Side-chain preferences of a minibinder against MntR

A helical surface crowded with charges poses a difficult problem for a binder: its polar groups are already well served by water, and covering them is costly unless suitable partners are supplied. The site examined here, on the bacterial transcriptional regulator MntR, was such a surface, with only scattered nonpolar side chains. All structures and changes in binding were computed, not measured.

Target sequence: MTGIDLSENLEDYLETILELEKTQKVARVKDIAEMRGVLRGSVTGALKSLAEKGLINYEPYSFITLTRKGTAVAGEINRRHRVIKNFLTHVLQLDPQIAEDNACRMEHAMDRAAVDRMVAFIDYMETCPRTDASWIQGFARHRQGKDDSRPDCKECMTRSAEKHAQKKK

Starting binder sequence: MSLEEQLEAIRREGAKHRIYRFLARKAMRYFEERGDRENVARLKRLLKNSDAAELYSALKELGRKHGIRLR

In silico complex, binder last:
């Protein structure tokens, strides 16, 4: 927990700055404004707030960079986005664009504990014999209403046991 | 910095659509300055109608093919 209280708007600015640092080495007001779809005047107000919180290095008419604290906060927000988007696409099987839009909103509403549990759940789904790749196809058919015949518990357990008894390639 | 280098820096899954759109607009300005009307028109269509994966793939292709360097 960083303990920093950031609005959704300021979190988005901080992420934007991180993205620009990764691609342009520094963030410029003009590029931030372009990415946010706002006027430069709006950007200046957000930058002052972030600088006041110790998250960016900001001087008037200069390049913007993240502080070490700012990098950690922006990195966590970015991680939340990646985890949420991955869950929406691979587990819930949403269209990529719908998943992106939802992840952008959800990343500001979910705390670290919730996202960490989401990571643990994805790992569970990928490594447990009862939740291997067969559930993915079954869930897709179920969502579409094409086939709601899921194996009973005995049949499912038998298949999982047979799969585990075989050597991996 | 080349476009390929910028794309590699954000290559990992999870880069937001907005950074790809930003790079596409920069690439469009690159082609405008050089009079390449075909690639300008292509990038305009992509900015209107593409998801992030399509935009990434198109930018990767253009970066490789044209050796694009963005400021």
């Amino acid at each position: 927990m960083t303990g920093i209280d950031l609005s959704e708007n300021l979190e988005d600015y901080l992420e934007t700055i991180l993205e620009l640092e990764k691609t342009q080495k520094v963030a410029r007001v003009k590029d931030i404004a372009e990415m946010r779809g706002v006027l430069r005047g709006s950007v200046t107000g957000a930058l002052k707030s972030l600088a006041e919180k110790g998250l960016i290095n900001y001087e008037p008419y200069s390049f913007i960079t993240l502080t070490r604290k700012g990098t950690a906060v922006a990195g966590e927000i970015n991680r939340r986005h990646r985890v949420i988007k991955n869950f929406l696409t691979h587990v819930l099987q949403l269209d990529p664009q719908i998943a992106e839009d939802n992840a952008c909103r959800m990343e500001h509403a979910m705390d670290r504990a919730a996202v960490d549990r989401m990571v643990a759940f994805i790992d569970y789904m990928e490594t447990c014999p009862r939740t291997d790749a067969s559930w993915i196809q079954g869930f897709a058919r179920h969502r579409q209403g094409k086939d709601d015949s899921r194996p009973d518990c005995k049949e499912c357990m038998t298949r999982s046991a047979e799969k585990h008894a075989q050597k991996k390639k | 910095m080349s476009l390929e280098e910028q794309l590699e820096a954000i290559r990992r899954e999870g880069a937001k659509h907005r950074i790809y759109r930003f790079l596409a607009r920069k690439a469009m300005r690159y082609f405008e300055e050089r009079g390449d009307r075909e690639n300008v028109a292509r990038l305009k269509r992509l900015l209107k109608n593409s998801d992030a994966a399509e935009l990434y793939s198109a930018l990767k292709e253009l970066g490789r093919k044209h050796g694009i360097r963005l400021r």

Each mutant was built from the best design so far, the incumbent, and compared with it. Substitutions always refer to the binder.

Arg18→His brought a predicted loss in complex formation. From the binder's second helix, the arginine had formed a salt bridge with target Glu19, hydrogen-bonded to Thr16 and lain against Met35. The mutant could not be placed reliably, perhaps because histidine is shorter and mostly uncharged.

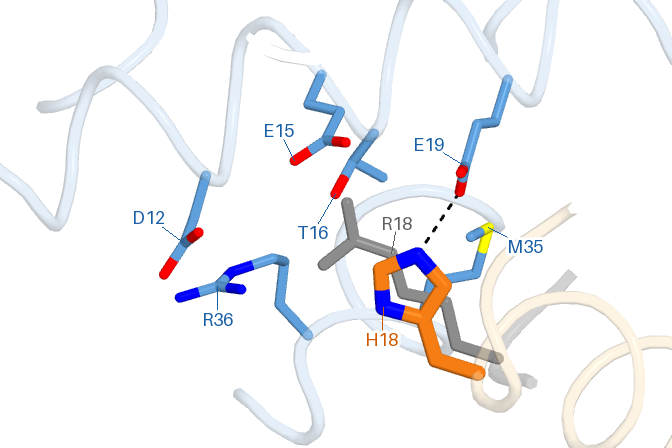
Arg18→His near target Thr16, Glu19 and Met35, with the old side chain gray, the new one orange and target residues blue. Dashes in these pictures mark polar contacts in a single prediction; some don't hold up in repeat predictions, and the text doesn't count them.

With Phe22→Arg, predicted affinity was lowered. The ring, a turn further along that helix, had rested against target Leu20, Gln24, Asp31, Glu34 and Met35. Arginine yielded no dependable complex despite the nearby acids, suggesting that this patch needed nonpolar cover more than a countercharge.

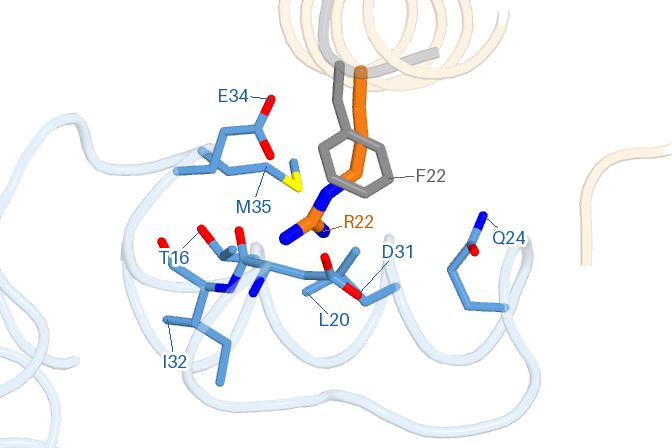
Phe22→Arg, overlaid on the earlier pose, near target Leu20, Asp31, Glu34 and Met35.

The computed outcome of Ile19→Leu with Phe22→Ala was a loss. The isoleucine, also in the second helix, had contacted target Glu19, Thr23 and Met35. The mutant's placement was uncertain; removal of the ring was a plausible cause, but the substitutions were not separated.

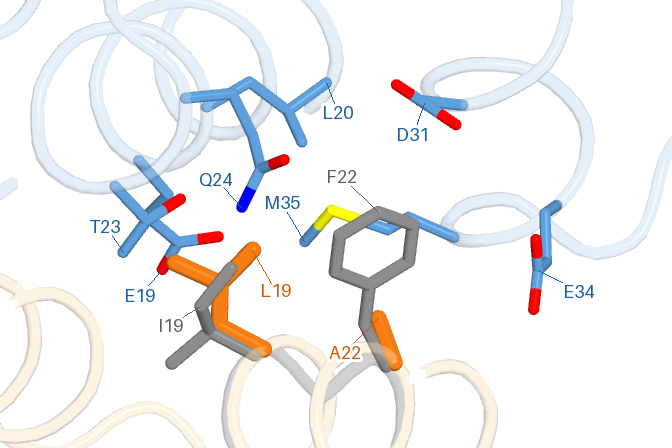
Ile19→Leu and Phe22→Ala, overlaid on the earlier pose, near target Leu20, Thr23 and Met35.

When Asp51→Tyr was made, predicted binding stayed about level. This loop position went from grazing target Gln97 to packing against it, apparently too peripheral a contact to matter. The starting design remained the incumbent.

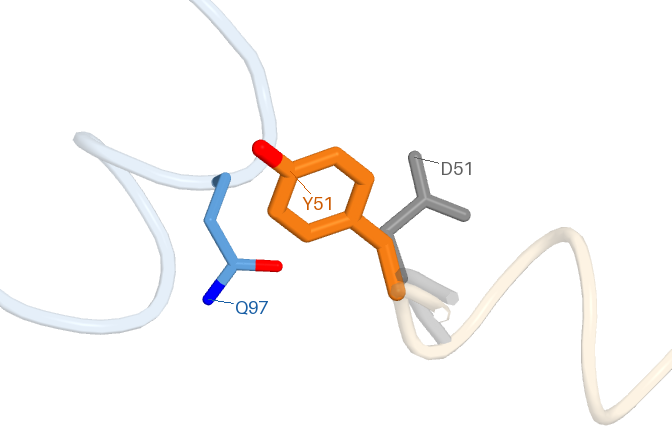
Asp51→Tyr beside target Gln97.

Ile10→Ala gave a predicted gain and was carried forward. In the first helix, isoleucine had pressed on target Thr23, which alanine scarcely reached. Binder Gln6 also withdrew from that threonine, while binder Met1 met target Lys25. The smaller side chain may have let the helix settle more comfortably.

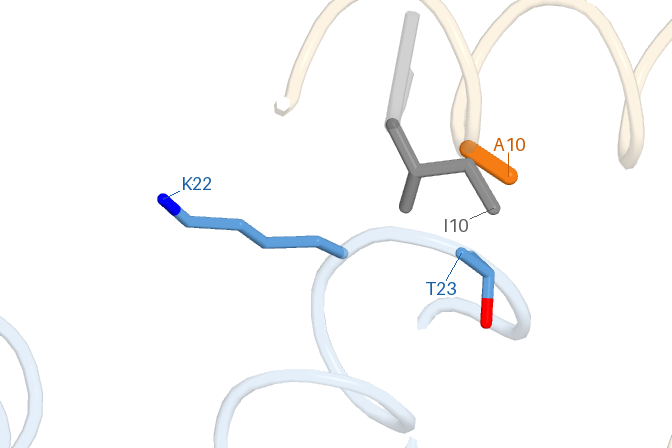
Ile10→Ala beside target Lys22 and Thr23.

With Lys16→Asn and Ile19→Ser together, modelled affinity fell sharply. The loop lysine had paired with target Glu15 and Glu107 and lain along His81 and Cys104, while the isoleucine had covered target Thr23 and Met35. No reliable arrangement emerged, and either the lost charge or the lost nonpolar surface could have been responsible.

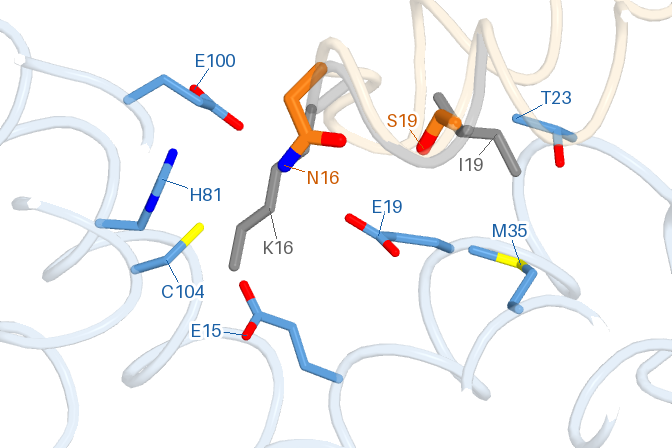
Lys16→Asn and Ile19→Ser, overlaid on the earlier pose, near target Glu15, Thr23, Met35 and His81.

The predicted outcome of His17→Arg was essentially no change, and histidine was retained. At the start of the second helix, a hydrogen bond to target Gln97 gave way to a salt bridge with Asp101, while packing and a backbone hydrogen bond to Glu100 persisted. The exchange appeared roughly even.

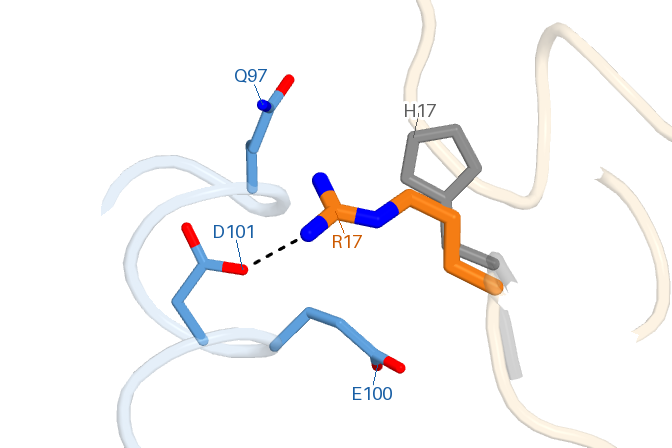
His17→Arg near target Gln97, Glu100 and Asp101.

When Glu13→Asn was made, predicted binding went up, giving a new incumbent. This first-helix position lost its salt bridge with target Lys22 but still lay against it. Binder Met1 and Gln6 gained packing on target Gln24, the latter giving up a hydrogen bond, and binder Leu23 reached target Thr23. Removing a negative charge near an acid-rich surface may have outweighed the lost ion pair.

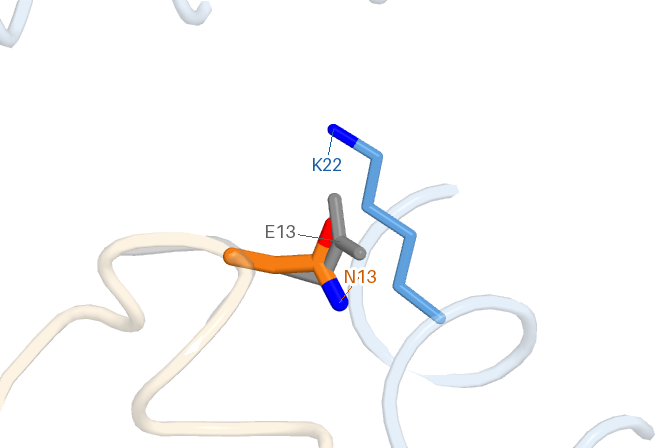
Glu13→Asn beside target Lys22.

Phe22→Pro caused a large predicted loss, leaving no trustworthy placement. Proline removed the ring that had covered target Leu20 and Met35 and, lacking a backbone amide hydrogen, probably also disturbed the second helix.

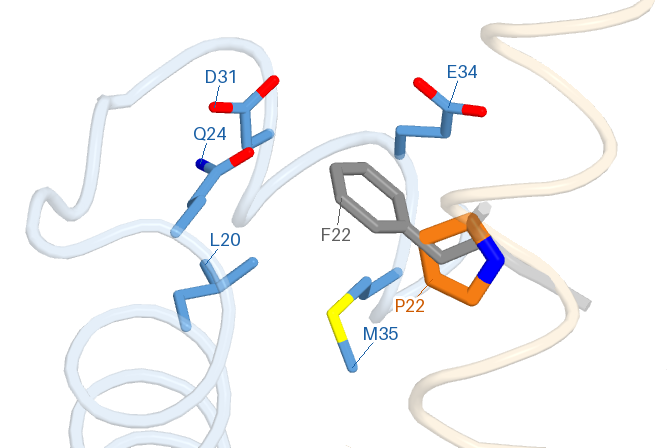
Phe22→Pro, overlaid on the earlier pose, near target Leu20, Gln24 and Met35.

With Leu23→Tyr, computed affinity was neither appreciably raised nor lowered, so leucine stayed. This second-helix position kept its packing on target Thr23 and added a hydrogen bond to it. Among other shifts, binder Met1 left target Gln24 and Lys25, which may have offset the addition.

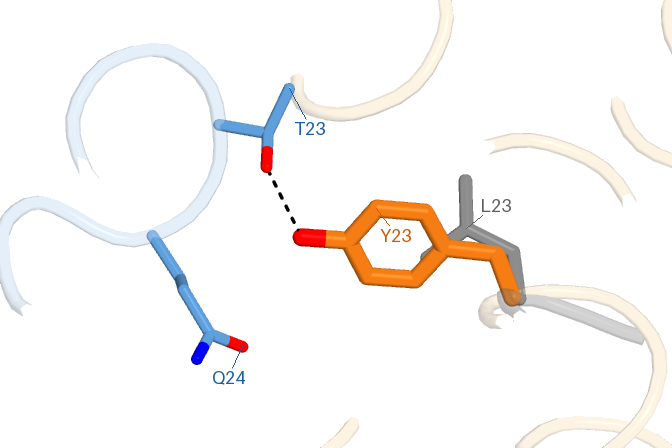
Leu23→Tyr beside target Thr23 and Gln24.

The modelled outcome of Asn13→Glu with Phe22→Arg was a severe loss. Asparagine had rested on target Lys22 and phenylalanine on the patch around Leu20 and Met35, but the mutant's contacts could not be assigned. Each incoming residue had already fared worse in a single comparison, so both probably contributed.

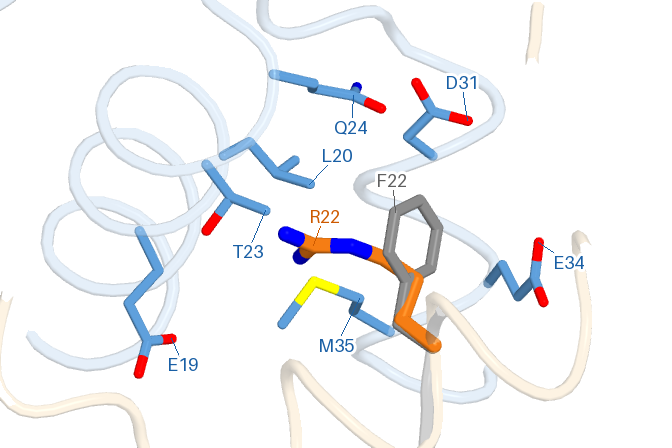
Phe22→Arg, overlaid on the earlier pose, near target Leu20, Gln24, Glu34 and Met35.

When Asn13→Asp was made, predicted binding dropped steeply. Aspartate gained a salt bridge with target Lys22 and a backbone hydrogen bond to Asn78, but binder Met1 and Gln6 lost packing on target Gln24, as did binder Ile19 on target Glu19. These shifts hardly explained the size of the drop. Because the two side chains are so alike in shape, charge was the likely cause, consistent with the glutamate result.

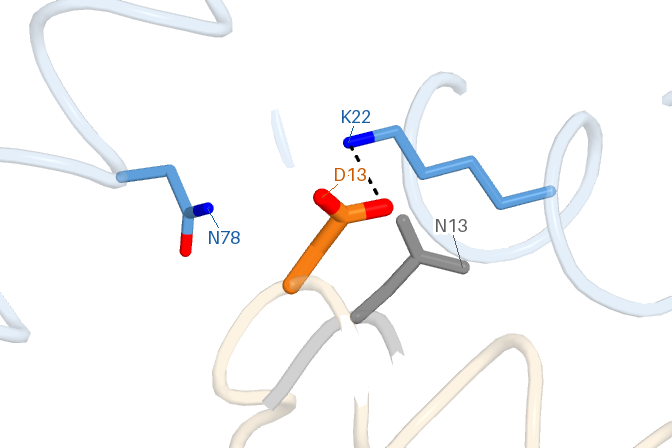
Asn13→Asp near target Lys22 and Asn78.

Gln6→Asn with Asn13→Met, both in the first helix, produced a predicted loss. Methionine spread over target Leu18, Glu19 and Lys22, and binder residue 6 traded packing on target Gln24 for a hydrogen bond. Binder Met1 and Leu23 lost their contacts with target Gln24 and Thr23, respectively. Neither substitution could be blamed alone.

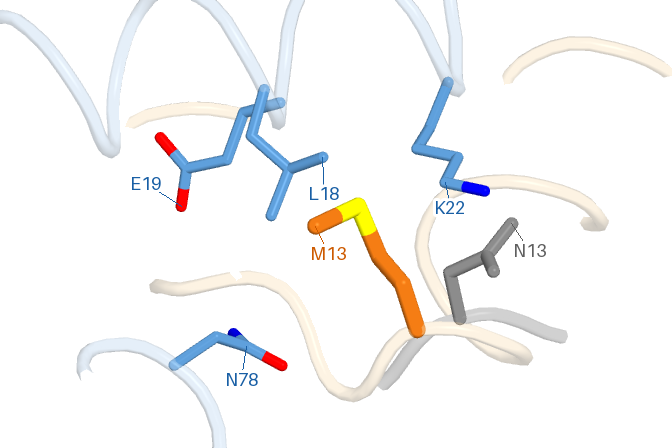
Asn13→Met near target Leu18, Glu19 and Lys22.

With His17→Asp and Arg71→Ala, predicted affinity was raised, and both entered the incumbent. Aspartate gave up the hydrogen bond to target Gln97 for a salt bridge with Lys85, keeping the backbone bond to Glu100 despite their like charges. The binder's terminal arginine had only brushed target Gln24 and Arg28, and alanine brushed the latter alone. The new ion pair was an attractive explanation, although removing a positive charge near target Arg28 might also have helped.

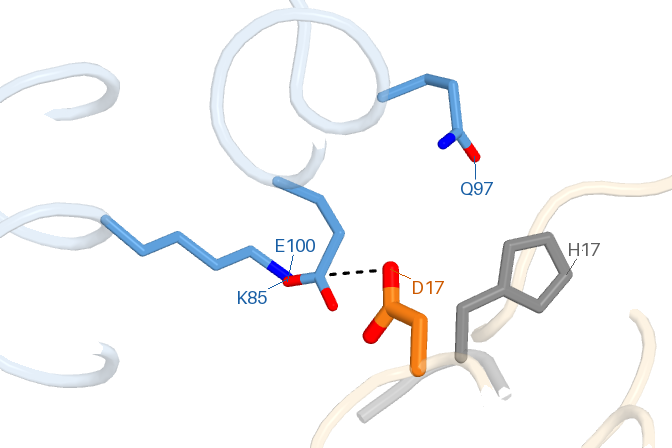
His17→Asp near target Lys85, Gln97 and Glu100.

The computed outcome of Asp17→Tyr was a loss. Tyrosine lay against target Gln97 and Glu100 and preserved the backbone hydrogen bond, but forfeited the salt bridge with Lys85. This suggested that the ion pair was worth more than added bulk.

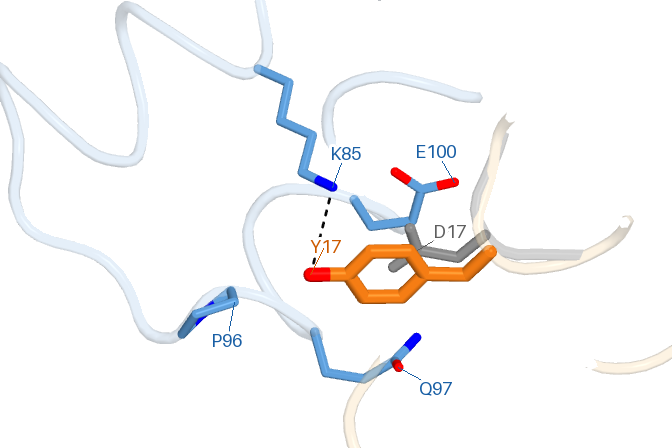
Asp17→Tyr near target Lys85, Gln97 and Glu100.

When Ala71→Trp was made, expected binding fell greatly. Tryptophan only skimmed target Gln24 and Arg28, while binder Gln6 and Leu23 lost packing on target Gln24 and Thr23, respectively. The large ring may have unsettled this edge, but its own contacts did not explain the result.

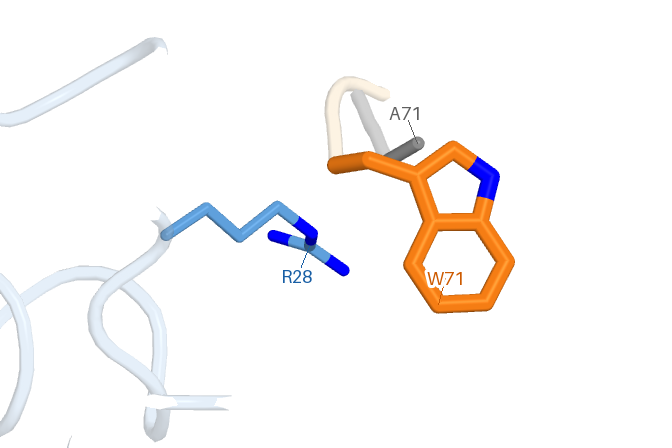
Ala71→Trp beside target Arg28.

Lys16→Arg brought a large predicted loss. Lysine had paired with target Asp12, Glu15 and Glu107, lain against Glu15, Glu19, His81 and Cys104, and made a backbone hydrogen bond to Glu19. Arginine kept target Glu15, Glu107 and His81 but lost the rest. Its broad guanidinium group seemed to fit this acidic niche less well than a compact ammonium group.

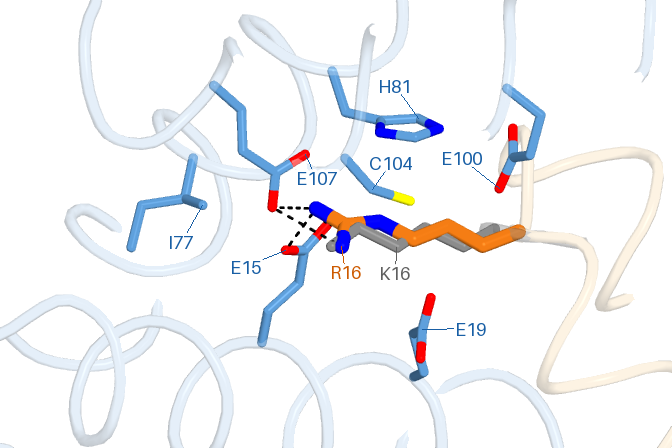
Lys16→Arg near target Glu15, His81, Cys104 and Glu107.

The best design overall carried Ile10→Ala, Glu13→Asn, His17→Asp and Arg71→Ala. It was predicted to bind far better than the starting design, with a confidently modelled interface.

Final binder sequence: MSLEEQLEAARRNGAKDRIYRFLARKAMRYFEERGDRENVARLKRLLKNSDAAELYSALKELGRKHGIRLA

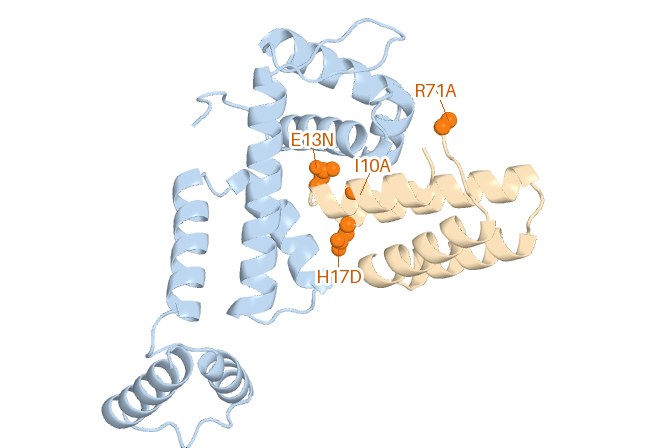
The final complex, with MntR pale blue, the binder pale orange and side chains that differ from the start as orange spheres.

Taken together, the predictions favored an interface carried by the binder's second helix and the loop before it. They called for lysine at position 16, among target Asp12, Glu15 and Glu107; arginine at 18, against target Thr16 and Glu19; and phenylalanine at 22, over target Leu20 and Met35. Aspartate was preferred to tyrosine at 17, facing target Lys85. Binder Ile19 supplied nonpolar cover for target Thr23 and Met35, although it was never varied alone.

Around this core, the predictions favored alanine at binder position 10 and neutral asparagine at 13. They disfavored an acid at 13, arginine at 16, histidine at 18, arginine or proline at 22, and tryptophan at 71. Tyrosine at 23 or 51 added contact without predicted benefit, so the fit and placement of a side chain appeared to matter more than how much of the target it touched.